# Mutations in a minibinder against a ketosteroid isomerase-like protein

The target is a ketosteroid isomerase-like protein from Micrococcales.

Target sequence: MSADLTATTLRYYAMVDAGDVDGVIDWFAPEATYWRPGYPPMVGREALREFYGGERVIEYGAHTVEDLLVDGDRVAVRGRFEGELKDGSTARLGFADFLRYDGDGRVVERRSYFDTPAV

Starting binder sequence: QEYTLLEYVQYIQSLIANYSPDDVDELRAIVEEYVKDLSERDQAEIKDDFDLMVKSLKRRAASSSSSKKKKSFQ

Predicted structure:
Amino acid sequence: MSADLTATTLRYYAMVDAGDVDGVIDWFAPEATYWRPGYPPMVGREALREFYGGERVIEYGAHTVEDLLVDGDRVAVRGRFEGELKDGSTARLGFADFLRYDGDGRVVERRSYFDTPAV
Amino acid sequence: QEYTLLEYVQYIQSLIANYSPDDVDELRAIVEEYVKDLSERDQAEIKDDFDLMVKSLKRRAASSSSSKKKKSFQ
Repeated sequence: MSADLTATTLRYYAMVDAGDVDGVIDWFAPEATYWRPGYPPMVGREALREFYGGERVIEYGAHTVEDLLVDGDRVAVRGRFEGELKDGSTARLGFADFLRYDGDGRVVERRSYFDTPAV
Repeated sequence: QEYTLLEYVQYIQSLIANYSPDDVDELRAIVEEYVKDLSERDQAEIKDDFDLMVKSLKRRAASSSSSKKKKSFQ
């Protein structure tokens, strides 16, 4: 169980960095909710496909997972992101993701946090 | 010493950071040797992740060589 969720979670970051939108959407459960700073909650694969297929501000980048903890159906991730935004600026930040998986190994809830100084 | 799946992925990611797309075959051989003692399932998992990382490397290289990045902003 926990080894499967570790692999599944790492695969998500590899897929998003590779631009594999279809793989990313399949990783989410059909009625998943994603809370991302700066956005209202994204509910369901239709909203997520709109986000990953066009509204995401990142042109390309790489996620480095630094820590990953599994407890039952929940996974906590800490890492860093480096990339280029669609406006040409560089983004470099730390992130955390808190995930809950369903019984089919798909994410039903995702909540992201960034280490921005805005607070 | 046993390494976790995360530690294998972290190391492979660090290797890719220092390679060009022209060196992918060399890097693949290094990765295959690195994971050879893992189960066939774990080897396949890591190799699939590696293929995605190579795709990401090629995307980044293509963007760098062909884009004029100072033209537009959002």

All structures and binding outcomes reported here are computed predictions, not measurements.

1. The mutation p.Phe73Tyr alters a residue at the end of binder helix 3 that has no lasting target contact. Predicted binding is essentially unchanged, and the starting design remains the running best. Tyr73 also stays clear of the target, so its hydroxyl probably finds no partner there.

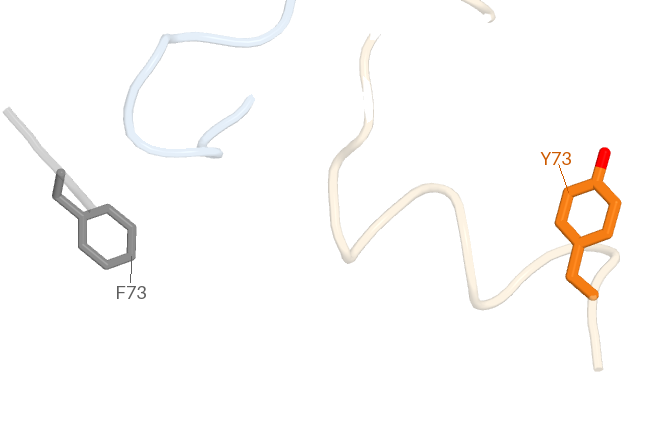
Close-up of p.Phe73Tyr with the old side chain in gray and the new in orange; target residues, blue elsewhere, are too distant to be drawn. Only one of the repeated predictions is pictured each time, with dashes for its possible hydrogen bonds; only those that persist from model to model count as bonds in the text.

2. The mutation p.Asp49Ile replaces a helix 3 residue that forms a salt bridge with target Arg11. Predicted binding improves, and this variant becomes the running best. Ile49 lies against target Leu10 and Arg11, and the binder shifts. Binder Leu52 gains contact with Arg11 and Ser56 with Ala18, while Leu5 leaves Leu10. Binder Glu45 loses its bonds to Arg11 and nears the like-charged target Asp4. Covering Leu10 and the hydrocarbon stem of Arg11 plausibly outweighs the lost, solvent-exposed charge pairs.

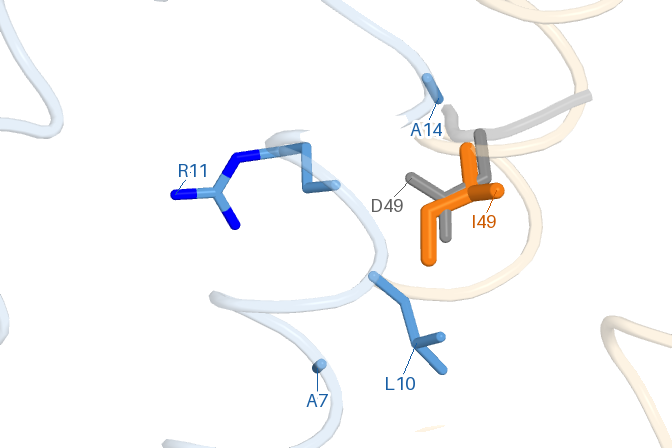
The p.Asp49Ile site with target Ala7, Leu10, Arg11 and Ala14.

3. This trial combines p.Leu5Met, p.Arg41Glu, p.Arg59Lys and p.Arg60Lys. Binder Leu5, in helix 1, touches target Thr6 and Ala7, Arg41 pairs with Asp4, Arg59 skims Val16 through Gly19 and Glu59, and Arg60 rests on Tyr60. The predicted effect is neither stronger nor weaker binding, and the set is dropped. Met5 keeps only Thr6, Glu41 faces Asp4 with like charge, the lysines roughly preserve the arginines' contacts, and binder Gln74 reaches target Ile58. The Asp4 salt bridge appears dispensable, although compensation is possible.

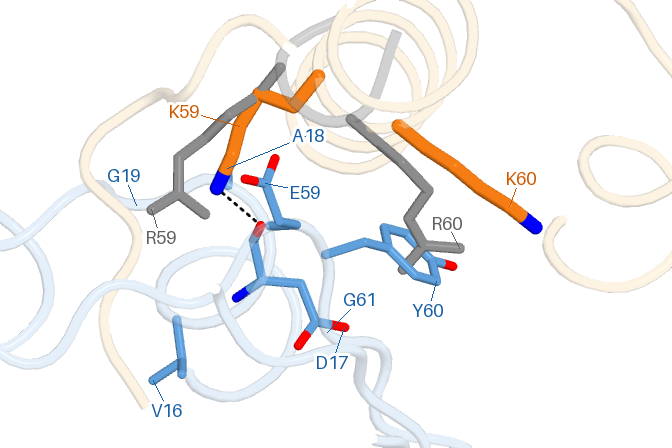
The p.Arg59Lys and p.Arg60Lys sites with target Val16 through Gly19 and Glu59 through Gly61.

4. The mutations are p.Gln10Ala, p.Gln13Glu, p.Glu45Gln and p.Leu52Arg. In helix 1, binder Gln10 hydrogen-bonds to the backbone of target Val65 and Glu66, and Gln13 to that of His63. Binder Glu45 touches Ala7 near Asp4, and Leu52 covers Arg11, Ala14, Met15 and Ala18. The variant is predicted to bind far worse than the running best and is discarded. No reliable placement emerges. Lost backbone bonds and a charge on a largely nonpolar patch are plausible causes, but neither is isolated.

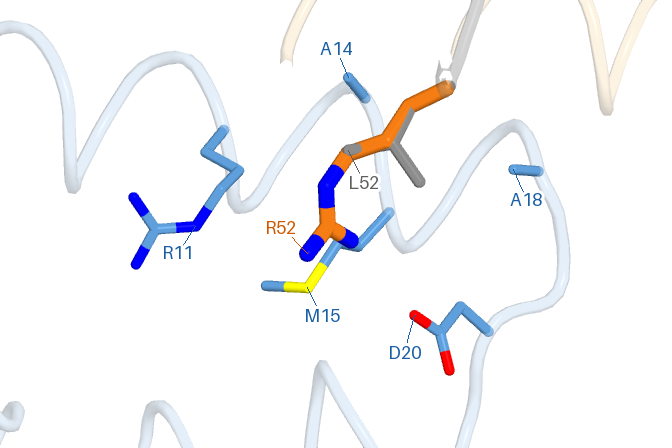
The p.Leu52Arg site, overlaid on the earlier pose, with target Arg11, Ala14, Met15, Ala18 and Asp20.

5. This trial applies p.Leu6Ala, p.Ile49Leu, p.Leu52Ile and p.Arg59Ala. Binder Leu6 spans target Leu10, Val65 and Asp67, Ile49 and Leu52 cover the target helix around Arg11, and Arg59 grazes the region around Ala18. The variant is expected to bind far less avidly and is not kept. Ala6 retains only Leu10, Ile52 loses Ala18, Ala59 loses contact, and Leu49 keeps its partners. Binder Val9 and Glu45 disengage and Ser56 loses its hydrogen bond to the Asp17 backbone. Thinner nonpolar packing probably outweighs new contacts from binder Leu5 to Leu10 and Asp48 to Arg11.

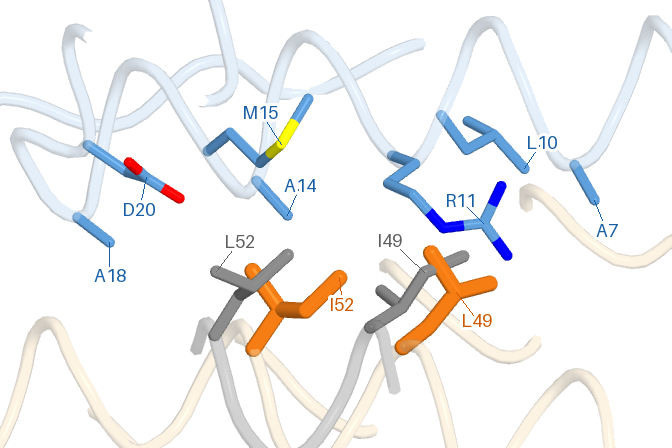
The p.Leu52Ile and p.Ile49Leu sites with target Ala7, Leu10, Arg11, Ala14, Met15, Ala18 and Asp20.

6. The mutation p.Arg60Lys alone changes the binder residue resting on target Tyr60. It leaves the binder about as sticky in the prediction, so the running best stands. Lys60 keeps the contact, suggesting that either long, positive side chain suits the aromatic ring.

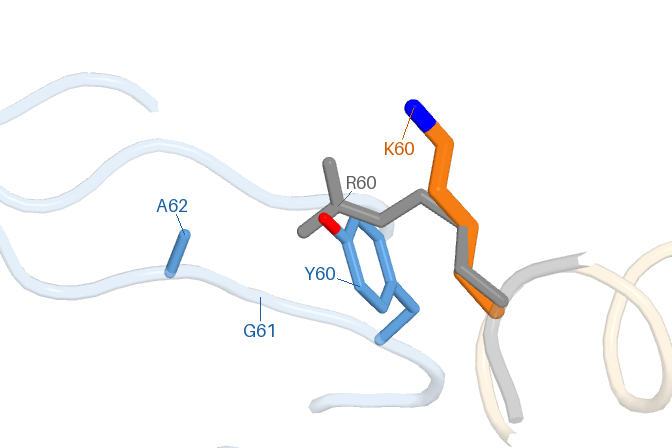
The p.Arg60Lys site with target Tyr60, Gly61 and Ala62.

7. The mutations are p.Leu5Met, p.Ile49Leu, p.Arg60Leu and p.Ser63Ala. Binder Leu5 touches target Thr6 and Ala7, Ile49 meets Leu10 and Arg11, Arg60 meets Tyr60, and Ser63 has no stable partner. Computed binding shows a large decrease, and the set is dropped. The binder shifts, Met5 keeps only Thr6, and Ser56 leaves Ala18. Leu60 loses Tyr60, which Ala63 now touches. Leu49 retains its contacts but appears in both this trial and trial 5, so its shape may be a liability, as may the lost contact at position 60.

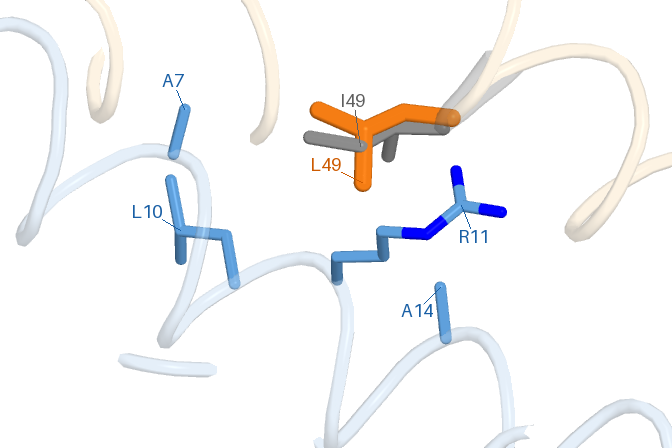
The p.Ile49Leu site with target Ala7, Leu10, Arg11 and Ala14.

8. This trial combines p.Leu5Met, p.Glu45Ala, p.Ser56Tyr and p.Arg59Lys. Binder Leu5 touches target Thr6 and Ala7, and Glu45 touches Ala7 near Asp4. Binder Ser56 contacts Asp17 and Ala18, hydrogen-bonding to the Asp17 backbone, and Arg59 brushes the same area. Predicted binding improves, and all four mutations enter the running best. In a shifted pose, Tyr56 gives up the hydrogen bond but spans Asp17 and strand residues Tyr60, Gly61 and Ala62. Ala45 removes a like-charge pairing, Met5 keeps Thr6, and Lys59 stays peripheral. The ring's wider coverage and relief of repulsion are plausible contributors, though neither is tested alone.

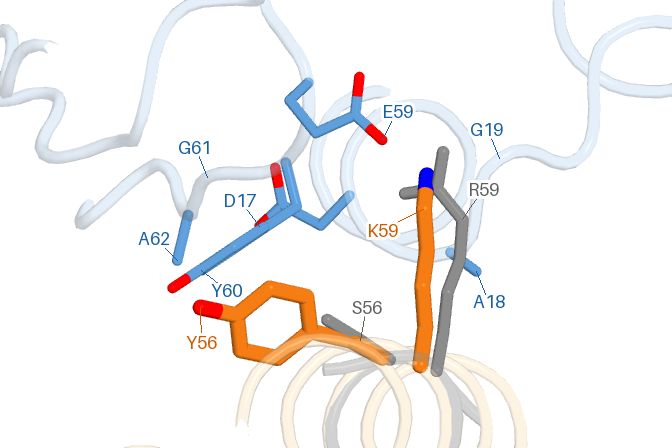
The p.Ser56Tyr and p.Arg59Lys sites with target Asp17 through Gly19 and Glu59 through Ala62.

9. The mutations are p.Gln13Met, p.Ile49Lys, p.Arg60His and p.Ser63Ala. Binder Gln13 bonds to the backbone of target His63, Ile49 covers Leu10 and Arg11, and Arg60 and Ser63 now both touch Tyr60. The predicted effect is much weaker binding, and the running best is retained. The complex cannot be modelled with confidence. Lys49 would put a positive charge beside Arg11, and Met13 cannot reproduce the amide's hydrogen bond; either could contribute.

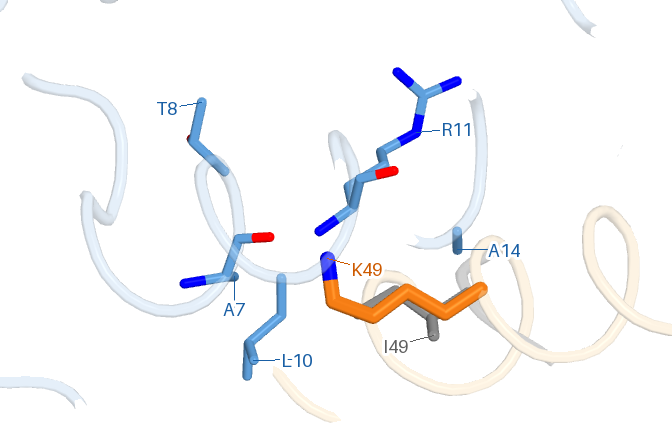
The p.Ile49Lys site, overlaid on the earlier pose, with target Ala7, Thr8, Leu10, Arg11 and Ala14.

10. The mutation p.Asp42Ile changes a helix 3 residue with no persistent target contact. The variant is predicted to bind worse and is set aside. Ile42 makes no lasting contact either, so the contacts do not explain the loss.

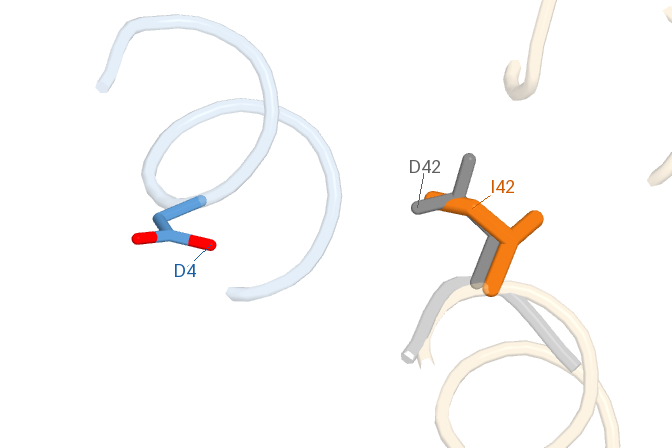
The p.Asp42Ile site with target Asp4.

11. This trial applies p.Ile49Met, p.Leu52Asn, p.Tyr56Leu and p.Lys59Tyr along helix 3. Binder Ile49 and Leu52 cover the target helix, Tyr56 reaches from Asp17 to the strand, and Lys59 grazes the rim. The variant is expected to bind far less avidly and is discarded. Its position on the target is uncertain. A polar residue at 52 and loss of the ring at 56 may both erode packing, but the mutations cannot be separated.

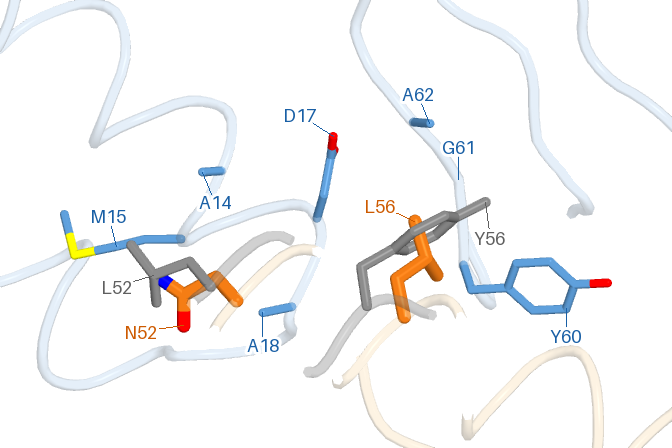
The p.Tyr56Leu and p.Leu52Asn sites with target Ala14, Met15, Asp17, Ala18 and Tyr60 through Ala62.

12. The mutation p.Lys55Thr shortens a helix 3 residue touching target Ala18. The modelled binder is no more or less sticky, and Lys55 stays. Thr55 still meets Ala18, so this contact probably needs neither length nor charge.

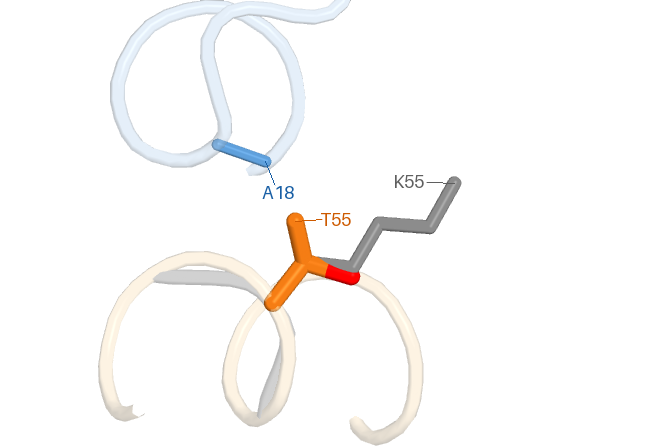
The p.Lys55Thr site with target Ala18.

13. The mutation p.Met5Val changes the helix 1 residue against target Thr6. Computed binding shows no clear change, and Met5 stays. Valine preserves the contact, suggesting that several nonpolar shapes fit here.

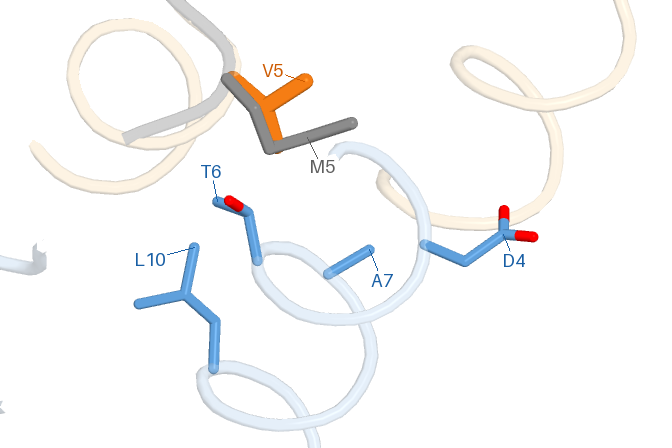
The p.Met5Val site with target Asp4, Thr6, Ala7 and Leu10.

14. The mutation p.Gln10His replaces the binder amide bonded to the backbone of target Val65. Predicted binding deteriorates, and Gln10 is retained. His10 makes the same bond, so the contacts alone do not account for the decline; the rigid ring may fit the strand edge less well.

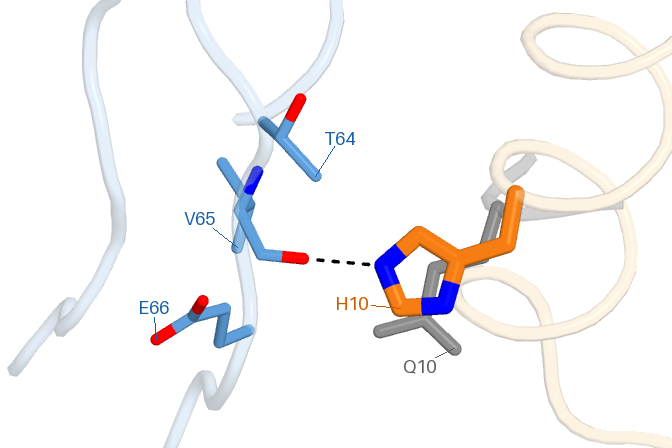
The p.Gln10His site with target Thr64, Val65 and Glu66.

15. The mutation p.Ile49Arg changes the binder residue covering target Leu10 and Arg11. The computed effect is much weaker binding, and Ile49 stays. No dependable pose is found. This single mutation shows the position's sensitivity, probably because a long, positive side chain disrupts nonpolar packing and repels Arg11, consistent with trial 9.

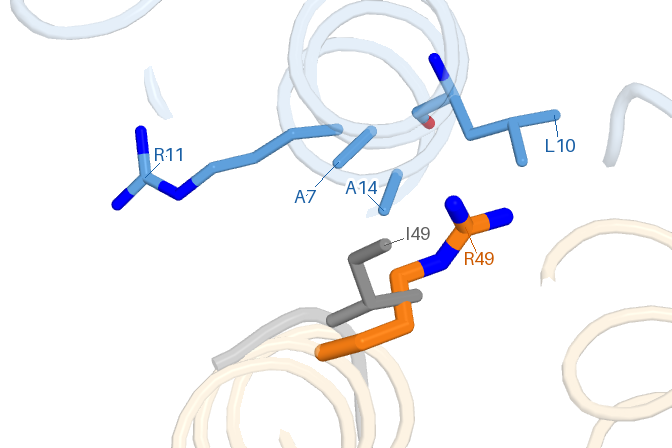
The p.Ile49Arg site, overlaid on the earlier pose, with target Ala7, Leu10, Arg11 and Ala14.

16. The mutation p.Arg60Phe replaces the binder side chain lying on target Tyr60. The variant is predicted to bind worse and is not kept. Phe60 still touches Tyr60. Because lysine is tolerated, a flexible, positive side chain may suit this ring and the adjacent target Glu59 better than another aromatic group does.

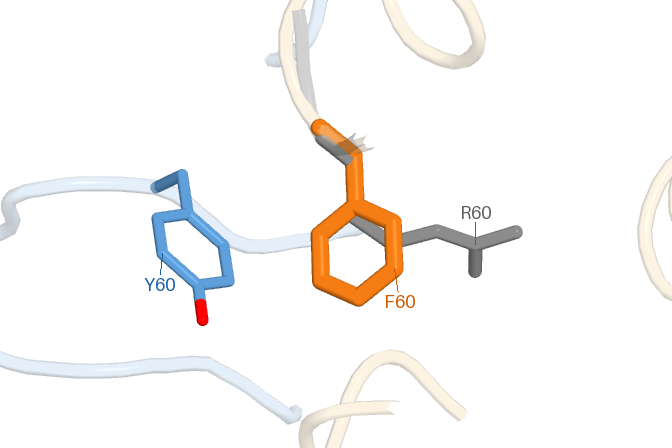
The p.Arg60Phe site with target Tyr60.

17. The mutations are p.Leu6Ile, p.Gln10Ser, p.Gln13Val and p.Leu52Tyr. Binder Leu6 spans target Leu10, Val65 and Asp67, the glutamines bond to the strand backbone, and Leu52 covers the target helix. The variant is expected to bind less avidly and is dropped. Ile6 keeps Val65 but trades Leu10 and Asp67 for Leu68, while Ser10 and Val13 only graze the strand. Tyr52 keeps leucine's partners and adds Asp20. The lost backbone hydrogen bonds are a plausible, unisolated cause.

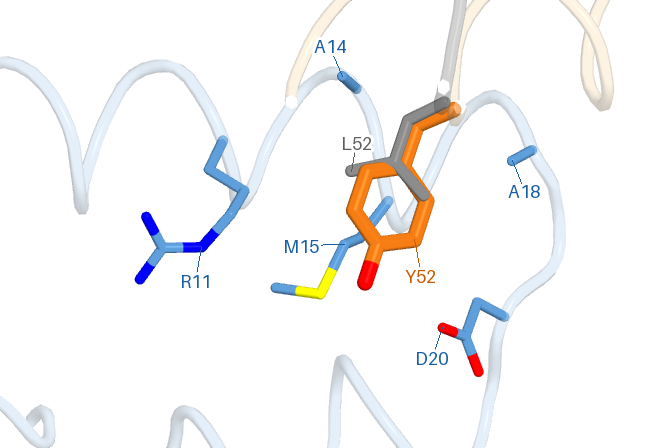
The p.Leu52Tyr site with target Arg11, Ala14, Met15, Ala18 and Asp20.

The best design overall comes from trial 8 and carries p.Leu5Met, p.Glu45Ala, p.Asp49Ile, p.Ser56Tyr and p.Arg59Lys. It is predicted to bind far better than the starting design, with a confidently modelled interface.

Final binder sequence: QEYTMLEYVQYIQSLIANYSPDDVDELRAIVEEYVKDLSERDQAAIKDIFDLMVKYLKKRAASSSSSKKKKSFQ

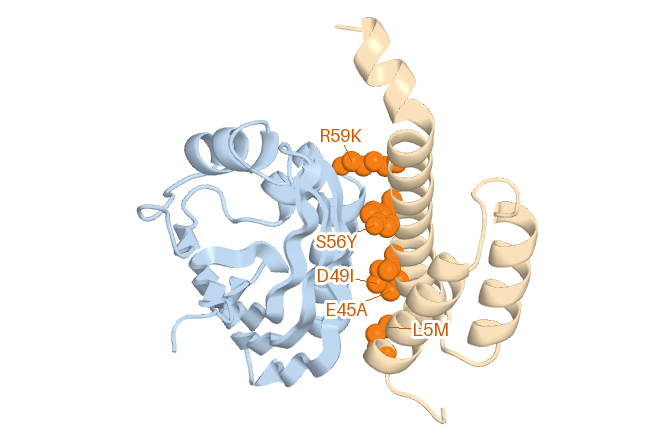
The final complex, with the target in pale blue, the binder in pale orange and side chains that differ from the start as orange spheres.

The predictions favor nonpolar coverage of the target helix together with hydrogen bonds to the neighboring strand. On binder helix 3, Ile49 over target Leu10 and Arg11 has the clearest support. Leu52 over Ala14, Met15 and Ala18, and Tyr56 reaching the strand, are supported only by combined mutations. Binder position 60 favors arginine or lysine against target Tyr60. On helix 1, the favored arrangement keeps Leu6 and Val9 against target Leu10, with Gln10 and Gln13 bonded to the Val65 and His63 backbone. Binder positions 5, 55 and 73 tolerate the substitutions tried.

The predictions argue against positive charge at binder position 49, histidine at 10, phenylalanine at 60 and isoleucine at 42. Less certainly, they also disfavor leucine at 49, charged or small polar residues at 52, and removal of the glutamines that bond to the strand.